Mutating a nanobody against an archaeal protein

The target is a dinitrogenase iron-molybdenum cofactor biosynthesis domain-containing protein from Thermoproteota, possibly a single domain of it.

Target sequence: MSSGGGPPPWSGGRGGGRGRGAGGGWGRGRGWGGWGPPPPPPQLPQVPPPAPGVVRVAVATVDPSGLSSMVSPRFARAPYITLVDVANGSVIWLYPVKNPFETFPRGAGVSLAQWLIQVGCRVAVGTRFGPNIAAVLSQAGVEMRVVPPGTRVVDALRLLGLVR

Starting nanobody, numbered sequentially along the chain: QVQLQESGGGLVQAGGSLRLSCAASGNHGNLANYGWYRQAPGKEREFVAGIVEGRTVYADSVKGRFTISRDNAKNTVYLQMNSLKPEDTAVYYCAAYDLSYERPYWGQGTQVTVSS

In silico complex, binder last:
């Protein structure tokens, strides 16, 4: 354990490469995740894994407004993915992230699904799921939940029994 | 770029109090979510307290004893810890999420040791 030095041990995402060791963006000034070194090639957003007992929910959203954002009509090409950490029926953290795969020429669904798995999502929420992303999420055991278009994040979470 | 710095940790007797501070400096985008996490030796990180869209939330183990608050003028988040117990001994990390840059930030941690 650190006496005040390096980043927390749990930080850093993994995409089959070594995101950055102790910390990535969670780990101040570490790795090439965008915190201090010269700009690297485009990278996945650095999101720490959920703490034990936390359910991470990925919601495809139209903007970064958090709980009041609307669920996007597209999942894989949504402009944002809002990650919501839920414990004991309460939202304990929000990570509204710009979807880096929104404009991919091909493979947006598979790429987004792989990232959601990497960051520890257990539930994905959208208005529909395309076959490519659904196949990857299903094989990884990520639950896919569908809500009506225009549903706000907070209302989707309530409808699905994830928050009170 | 935002830098978070915790302070206020130290050694305290069981039943005592400490106030942790987390000061944000640097390029201050829209810092929205704030939180405190802790990690004891050999254990996984656990959530302690947070402010999510203006609402406070607490882990069951600290509810009623700890209070999280924010001073926007000072860009500082506080964790008031009362009725401390030996099981509260851990490194405490503050965290924030910047909506404008869509990036999370963590502090370096501050040690809290509660002696019996």
């Amino acid at each position: 354990m650190s006496s005040g030095g390096g980043p927390p041990p749990w930080s850093g995402g993994r995409g089959g490469g070594r995101g950055r060791g102790a910390g990535g963006g969670w780990g101040r000034g570490r790795g090439w995740g965008g915190w201090g070194p010269p700009p690297p090639p485009p990278q996945l957003p650095q999101v720490p894994p959920p703490a034990p007992g936390v359910v991470r929910v990925a919601v495809a959203t139209v903007d970064p407004s958090g709980l009041s954002s609307m669920v996007s009509p597209r999942f894989a090409r949504a402009p944002y993915i809002t990650l919501v950490d839920v414990a004991n029926g309460s939202v304990i953290w929000l990570y509204p992230v710009k979807n880096p795969f929104e404009t991919f020429p091909r493979g947006a669904g598979v790429s987004l699904a792989q990232w959601l798995i990497q960051v520890g999502c257990r539930v994905a929420v959208g208005t529909r799921f395309g076959p490519n992303i659904a196949a990857v999420l299903s094989q990884a055991g990520v639950e896919m939940r569908v809500v009506p278009p225009g549903t706000r994040v907070v209302d989707a979470l309530r409808l699905l029994g994830l928050v009170r | 770029q935002v830098q978070l710095q915790e302070s206020g940790g130290g050694l305290v007797q069981a039943g005592g109090s400490l106030r942790l501070s987390c000061a944000a400096s640097g390029n201050h985008g829209n810092l929205a979510n704030y939180g405190w996490y802790r990690q004891a030796p050999g254990k996984e990180r656990e959530f302690v307290a947070g402010i999510v869209e203006g609402r406070t939330v607490y882990a069951d183990s600290v509810k009623g004893r700890f209070t999280i608050s924010r001073d926007n003028a000072k860009n500082t988040v506080y964790l008031q810890m009362n009725s401390l117990k030996p099981e509260d001994t851990a490194v405490y990390y503050c965290a924030a999420y910047d909506l404008s840059y869509e990036r999370p930030y963590w502090g370096q941690g501050t040690q809290v040791t509660v002696s019996s």

All structures and changes in binding described here are computer predictions, not laboratory measurements.

What does E53D do to the starting design? The binder's E53, in CDR2, hydrogen-bonds to the backbone of target L67 and rests against L67 and L94. Computed binding goes down sharply, and the model cannot place the nanobody reliably. Aspartate keeps the charge but is one carbon shorter, so it may fail to reach that backbone. The starting design remains the best design so far.

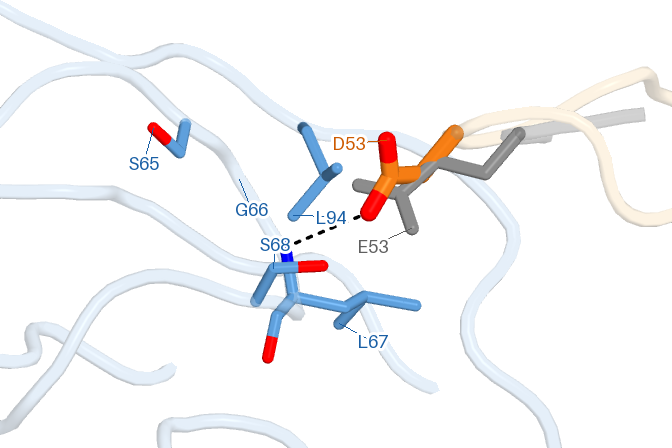
E53D near target L67 and L94, with the old side chain in gray, the new one in orange and target residues in blue. In every panel, a dashed line is a polar contact in that particular model; only those that persist from model to model count as bonds in the text.

What happens with Y34T? The binder's Y34, in CDR1, only grazes target W93. The mutation brings a large predicted loss, with no dependable docked structure, and is dropped. So faint a contact does not explain the result, though β-branched threonine might disturb the local backbone.

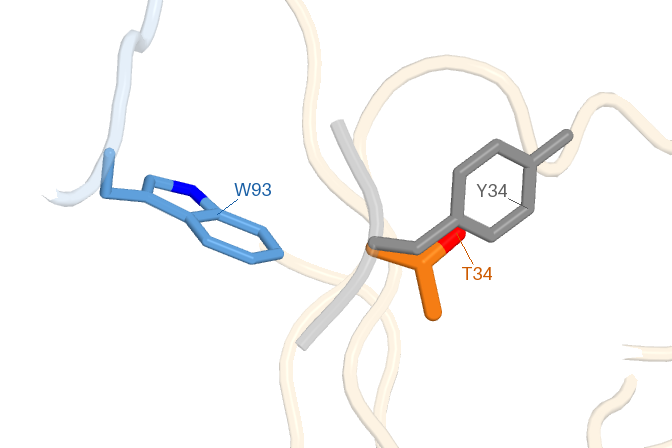
Y34T, overlaid on the earlier design's pose, with target W93.

How does Y105W fare? The binder's Y105, in CDR3, has no consistent contact with the target. Tryptophan here is predicted to be strongly deleterious, leaving the binding mode uncertain, and Y105 stays. No lost contact accounts for this; the larger ring could alter how CDR3 folds.

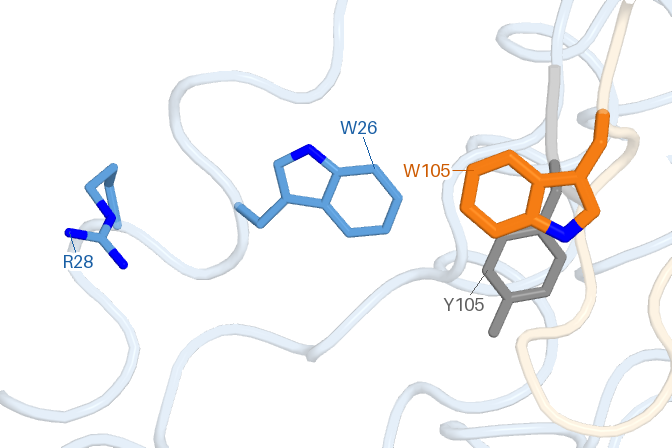
Y105W with target W26 and R28.

What is the effect of Y97R? The binder's Y97, in CDR3, lies against target W93, Y95 and P96 and hydrogen-bonds to the P96 backbone. The predicted loss is large, and no trustworthy complex emerges. A flexible, charged arginine is probably a poor substitute for a flat ring among aromatic and proline side chains, and it is not kept.

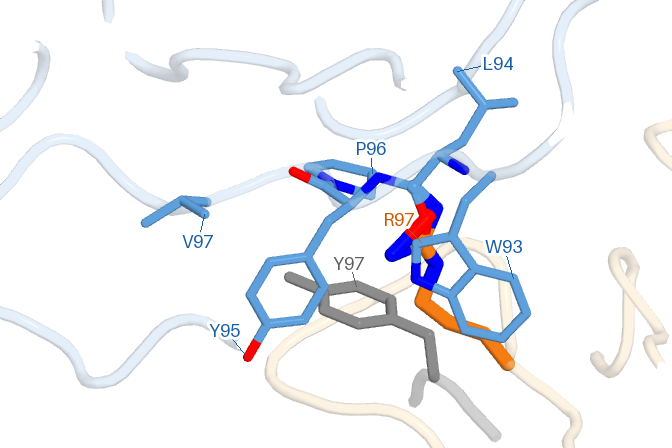
Y97R beside target W93, Y95 and P96.

What does N33L do? The binder's N33, in CDR1, touches target W93 and L94 and hydrogen-bonds to the backbone of L94, in a β-strand. Computed binding falls steeply, the nanobody's placement becomes unreliable, and N33 stays. Leucine might seem suited to such hydrophobic neighbors, but its side chain cannot hydrogen-bond, which may matter more.

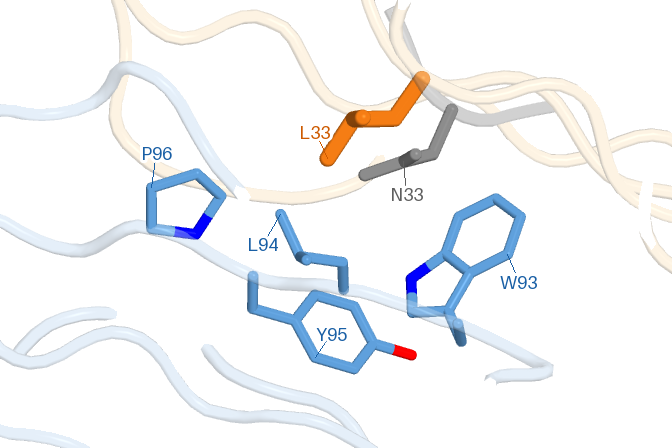
N33L beside target W93 and L94.

How does Y97H fare? This mutation puts a smaller aromatic ring in place of the binder tyrosine that meets target W93, Y95 and P96. It is predicted to be strongly deleterious, with no convincing arrangement of the two proteins, and is dropped. A ring alone seems insufficient, perhaps because histidine lacks tyrosine's surface area and reach.

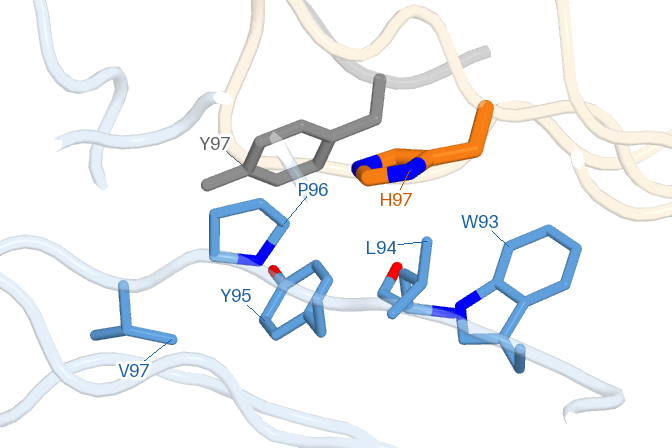
Y97H with target W93, Y95 and P96.

What happens with Y97N? A small amide replaces the same binder tyrosine, with its ring contacts and its bond to the backbone of target P96. The result is a large predicted loss and an uncertain complex, so Y97 stays. Asparagine can form hydrogen bonds, but it is probably too short and polar to cover this patch.

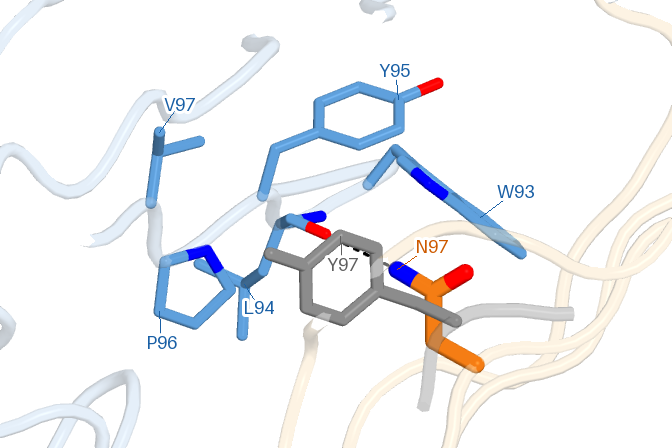
Y97N near target W93, Y95 and P96.

What is the effect of R103H? The binder's R103, in CDR3, makes no lasting contact with the target. Computed binding drops a long way, no reliable docking is found, and the mutation is discarded. The contacts offer no explanation.

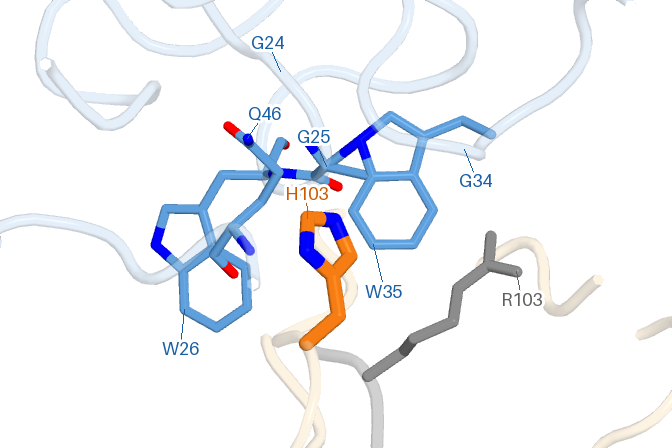
R103H, overlaid on the earlier design's pose, with target W26, W35 and Q46.

What does E53I do? A branched hydrocarbon replaces the binder glutamate that touches target L67 and L94 and bonds to the L67 backbone. A large predicted loss follows, without a credible binding position, and E53 stays. Isoleucine matches the leucines in character but cannot supply a side-chain hydrogen bond, a likely cause of the loss.

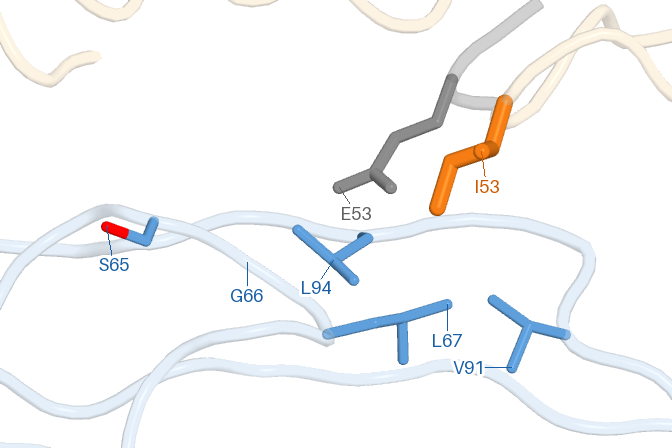
E53I beside target L67, V91 and L94.

How does E53Y fare? Here a ring with a hydroxyl replaces that same binder glutamate next to target L67 and L94. The mutation is predicted to be highly deleterious, leaves the complex poorly defined, and is dropped. Together with aspartate and isoleucine, it suggests that the site needs a slender side chain with a hydrogen-bond acceptor at glutamate's distance.

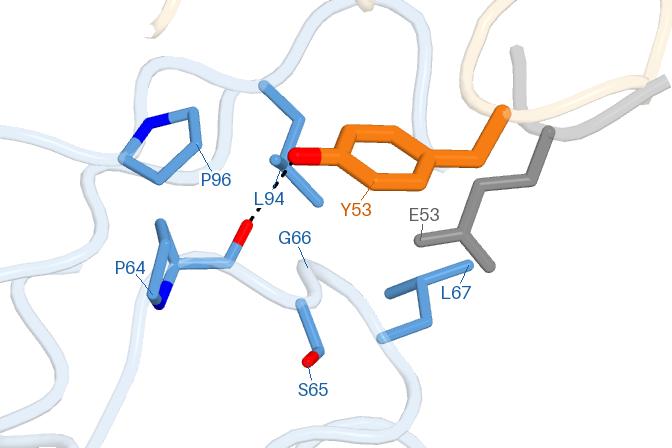
E53Y with target S65, G66, L67 and L94.

What happens with Y97I? An aliphatic side chain replaces the binder tyrosine lying on target W93, Y95 and P96. Computed binding goes far down, with no dependable placement, and Y97 is retained. Hydrophobicity alone does not appear to be enough. Arginine, histidine, asparagine and isoleucine all lack tyrosine's combination of a broad ring and a polar tip.

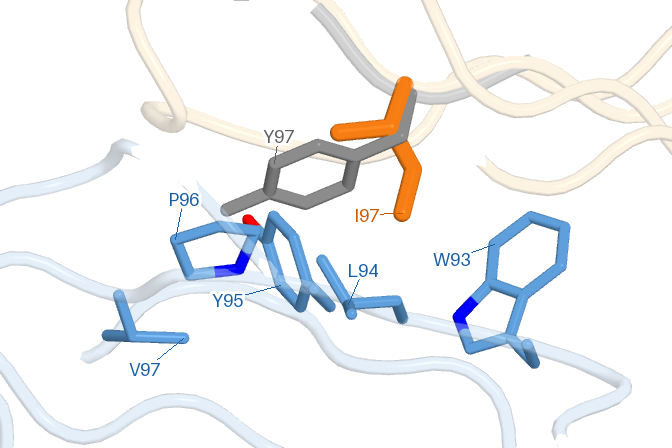
Y97I beside target W93, Y95 and P96.

What is the effect of N33D? A carboxylate of nearly the same shape replaces the binder amide that touches target W93 and bonds to the L94 backbone. The predicted loss is large, and the model settles on no reliable complex. Like leucine, aspartate has no side-chain hydrogen-bond donor, so N33 may be donating to a backbone carbonyl. The starting design is still the best design so far.

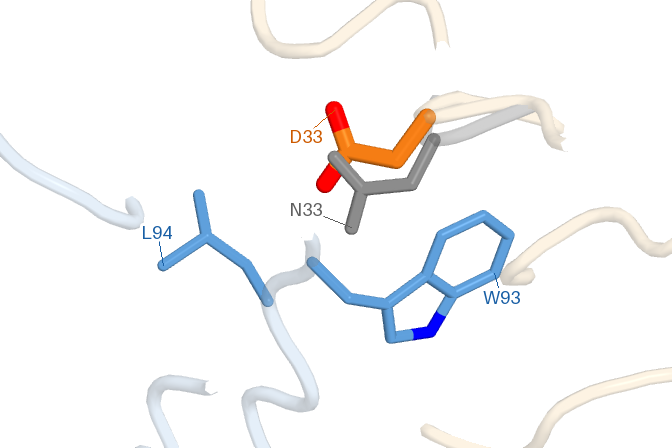
N33D, overlaid on the earlier design's pose, with target W93 and L94.

What does A95G do? The binder's A95, at the base of CDR3, presses its methyl group against target W93. The mutation gives a predicted gain. G95 itself only brushes W93, but the binder's Y37 now meets that tryptophan, its Y93 reaches target P9, and its P104 reaches target Q46. Removing the methyl may give the bulky indole room and let the surrounding surfaces settle together. This becomes the best design so far.

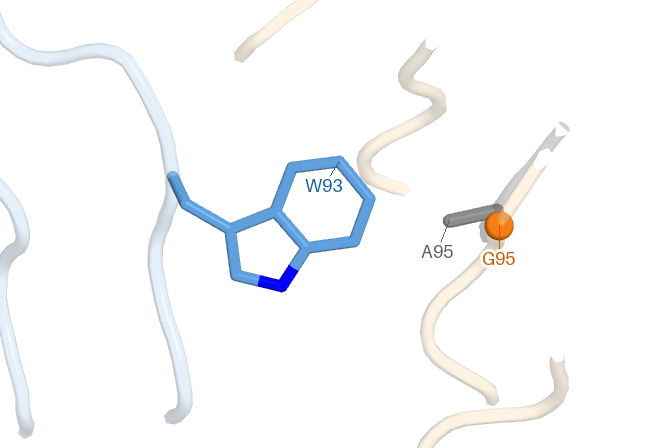
A95G beside target W93.

What happens when P104Q is added? In the best design so far, the binder's P104, in CDR3, rests against target Q46 and Y95. Computed binding goes up substantially. Q104 touches target P48, W93 and Y95 and hydrogen-bonds to W93. Elsewhere, the binder's F47 meets target W93, its W106 meets target S11, and its Q108 forms a backbone-to-backbone hydrogen bond with target G5. Glutamine probably helps by offering the tryptophan a polar partner, and removing proline may also free the loop. The best design so far now carries A95G and P104Q.

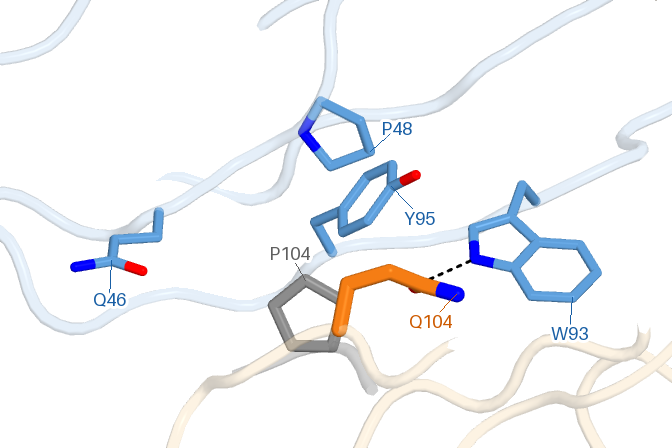
P104Q with target Q46, P48, W93 and Y95.

How does G35V fare on that background? The binder's G35, at the end of CDR1, makes only a glancing contact with target W93. Valine is predicted to be strongly deleterious. It does sit against W93, and the binder's V52 gains contact with target V91 while its E102 bonds to target Y80. However, the binder's Y37 and F47 lose W93, and its R45 loses a hydrogen bond to the backbone of target P50. The added bulk probably pushes the indole out of its place, so G35 stays.

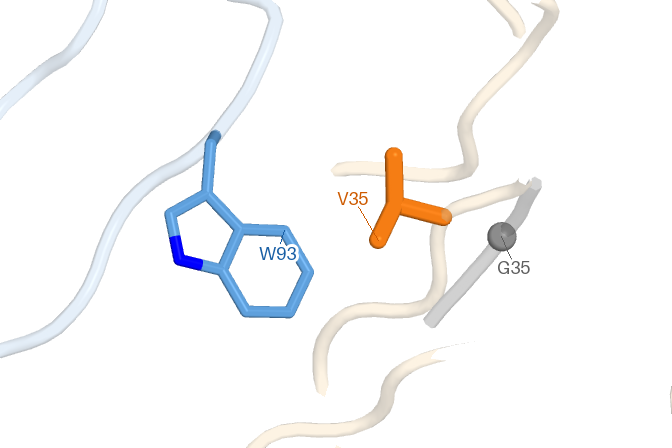
G35V beside target W93.

What is the effect of Y34E, added to A95G and P104Q? The binder's Y34 still only skims target W93. The mutation is predicted to be beneficial and is kept. E34 has no consistent target contact, but the binder's R45 gains target P52, its V52 gains target V91, and its Y97 bonds to the backbone of target Q46. Meanwhile, the binder's Y37 and F47 lose target W93, and its V52 loses target L94. The effect seems indirect, and the contacts do not explain why glutamate helps where threonine, on the starting background, hurt. Y37 and F47 also lost W93 with G35V, so those contacts alone cannot decide the outcome.

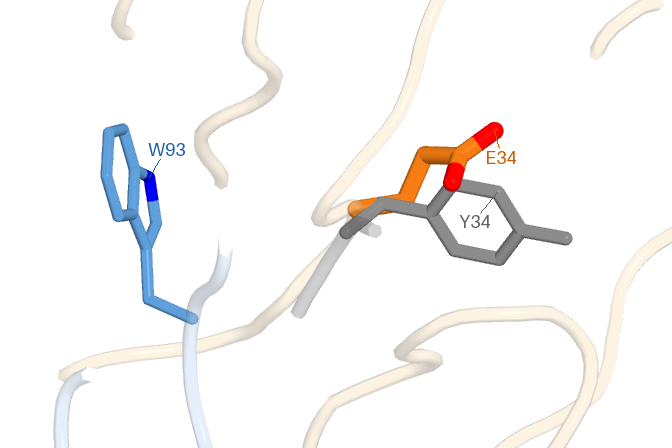
Y34E near target W93.

The best design overall carries Y34E, A95G and P104Q. Its modelled interface is confident, and its predicted binding is far better than that of the starting nanobody.

Final sequence: QVQLQESGGGLVQAGGSLRLSCAASGNHGNLANEGWYRQAPGKEREFVAGIVEGRTVYADSVKGRFTISRDNAKNTVYLQMNSLKPEDTAVYYCGAYDLSYERQYWGQGTQVTVSS

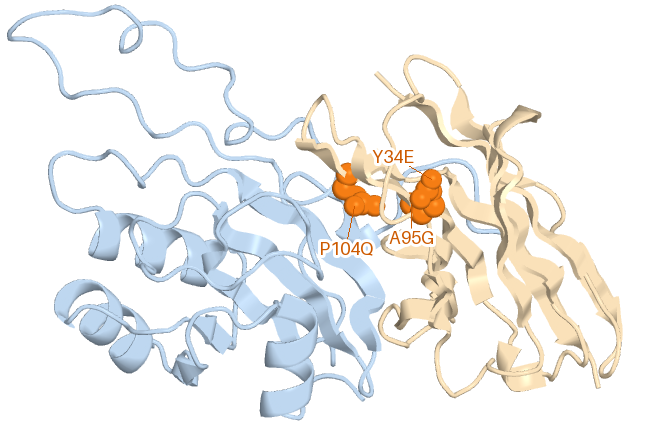
The whole final complex, with the target in pale blue, the binder in pale orange and the mutated side chains as orange spheres.

The predictions favor a binder built around the target strand from V91 to Y95, with room for W93. That means glycine at binder positions 35 and 95, and a glutamine at 104 to hydrogen-bond to the tryptophan. They also favor the binder's N33 amide for the backbone of target L94, its long E53 for the backbone of target L67, and its Y97 ring against target W93 and Y95. Glutamate is favored at binder position 34, for unclear reasons.

Other contacts in the final model were not tested by mutation. The binder's hydrophobic F47, V52 and V57 cover target I92, and its Y37, Y93 and W106 gather around target W10. Its R45 and E102 hydrogen-bond to the backbone of the target's proline-rich loop between Q46 and P50.

The predictions disfavor extra bulk at binder positions 35 and 95, and every replacement tried for N33, E53 and Y97, even close chemical relatives. They also disfavor Y34T, R103H and Y105W, so a binder residue with little or no target contact should not be assumed free to change.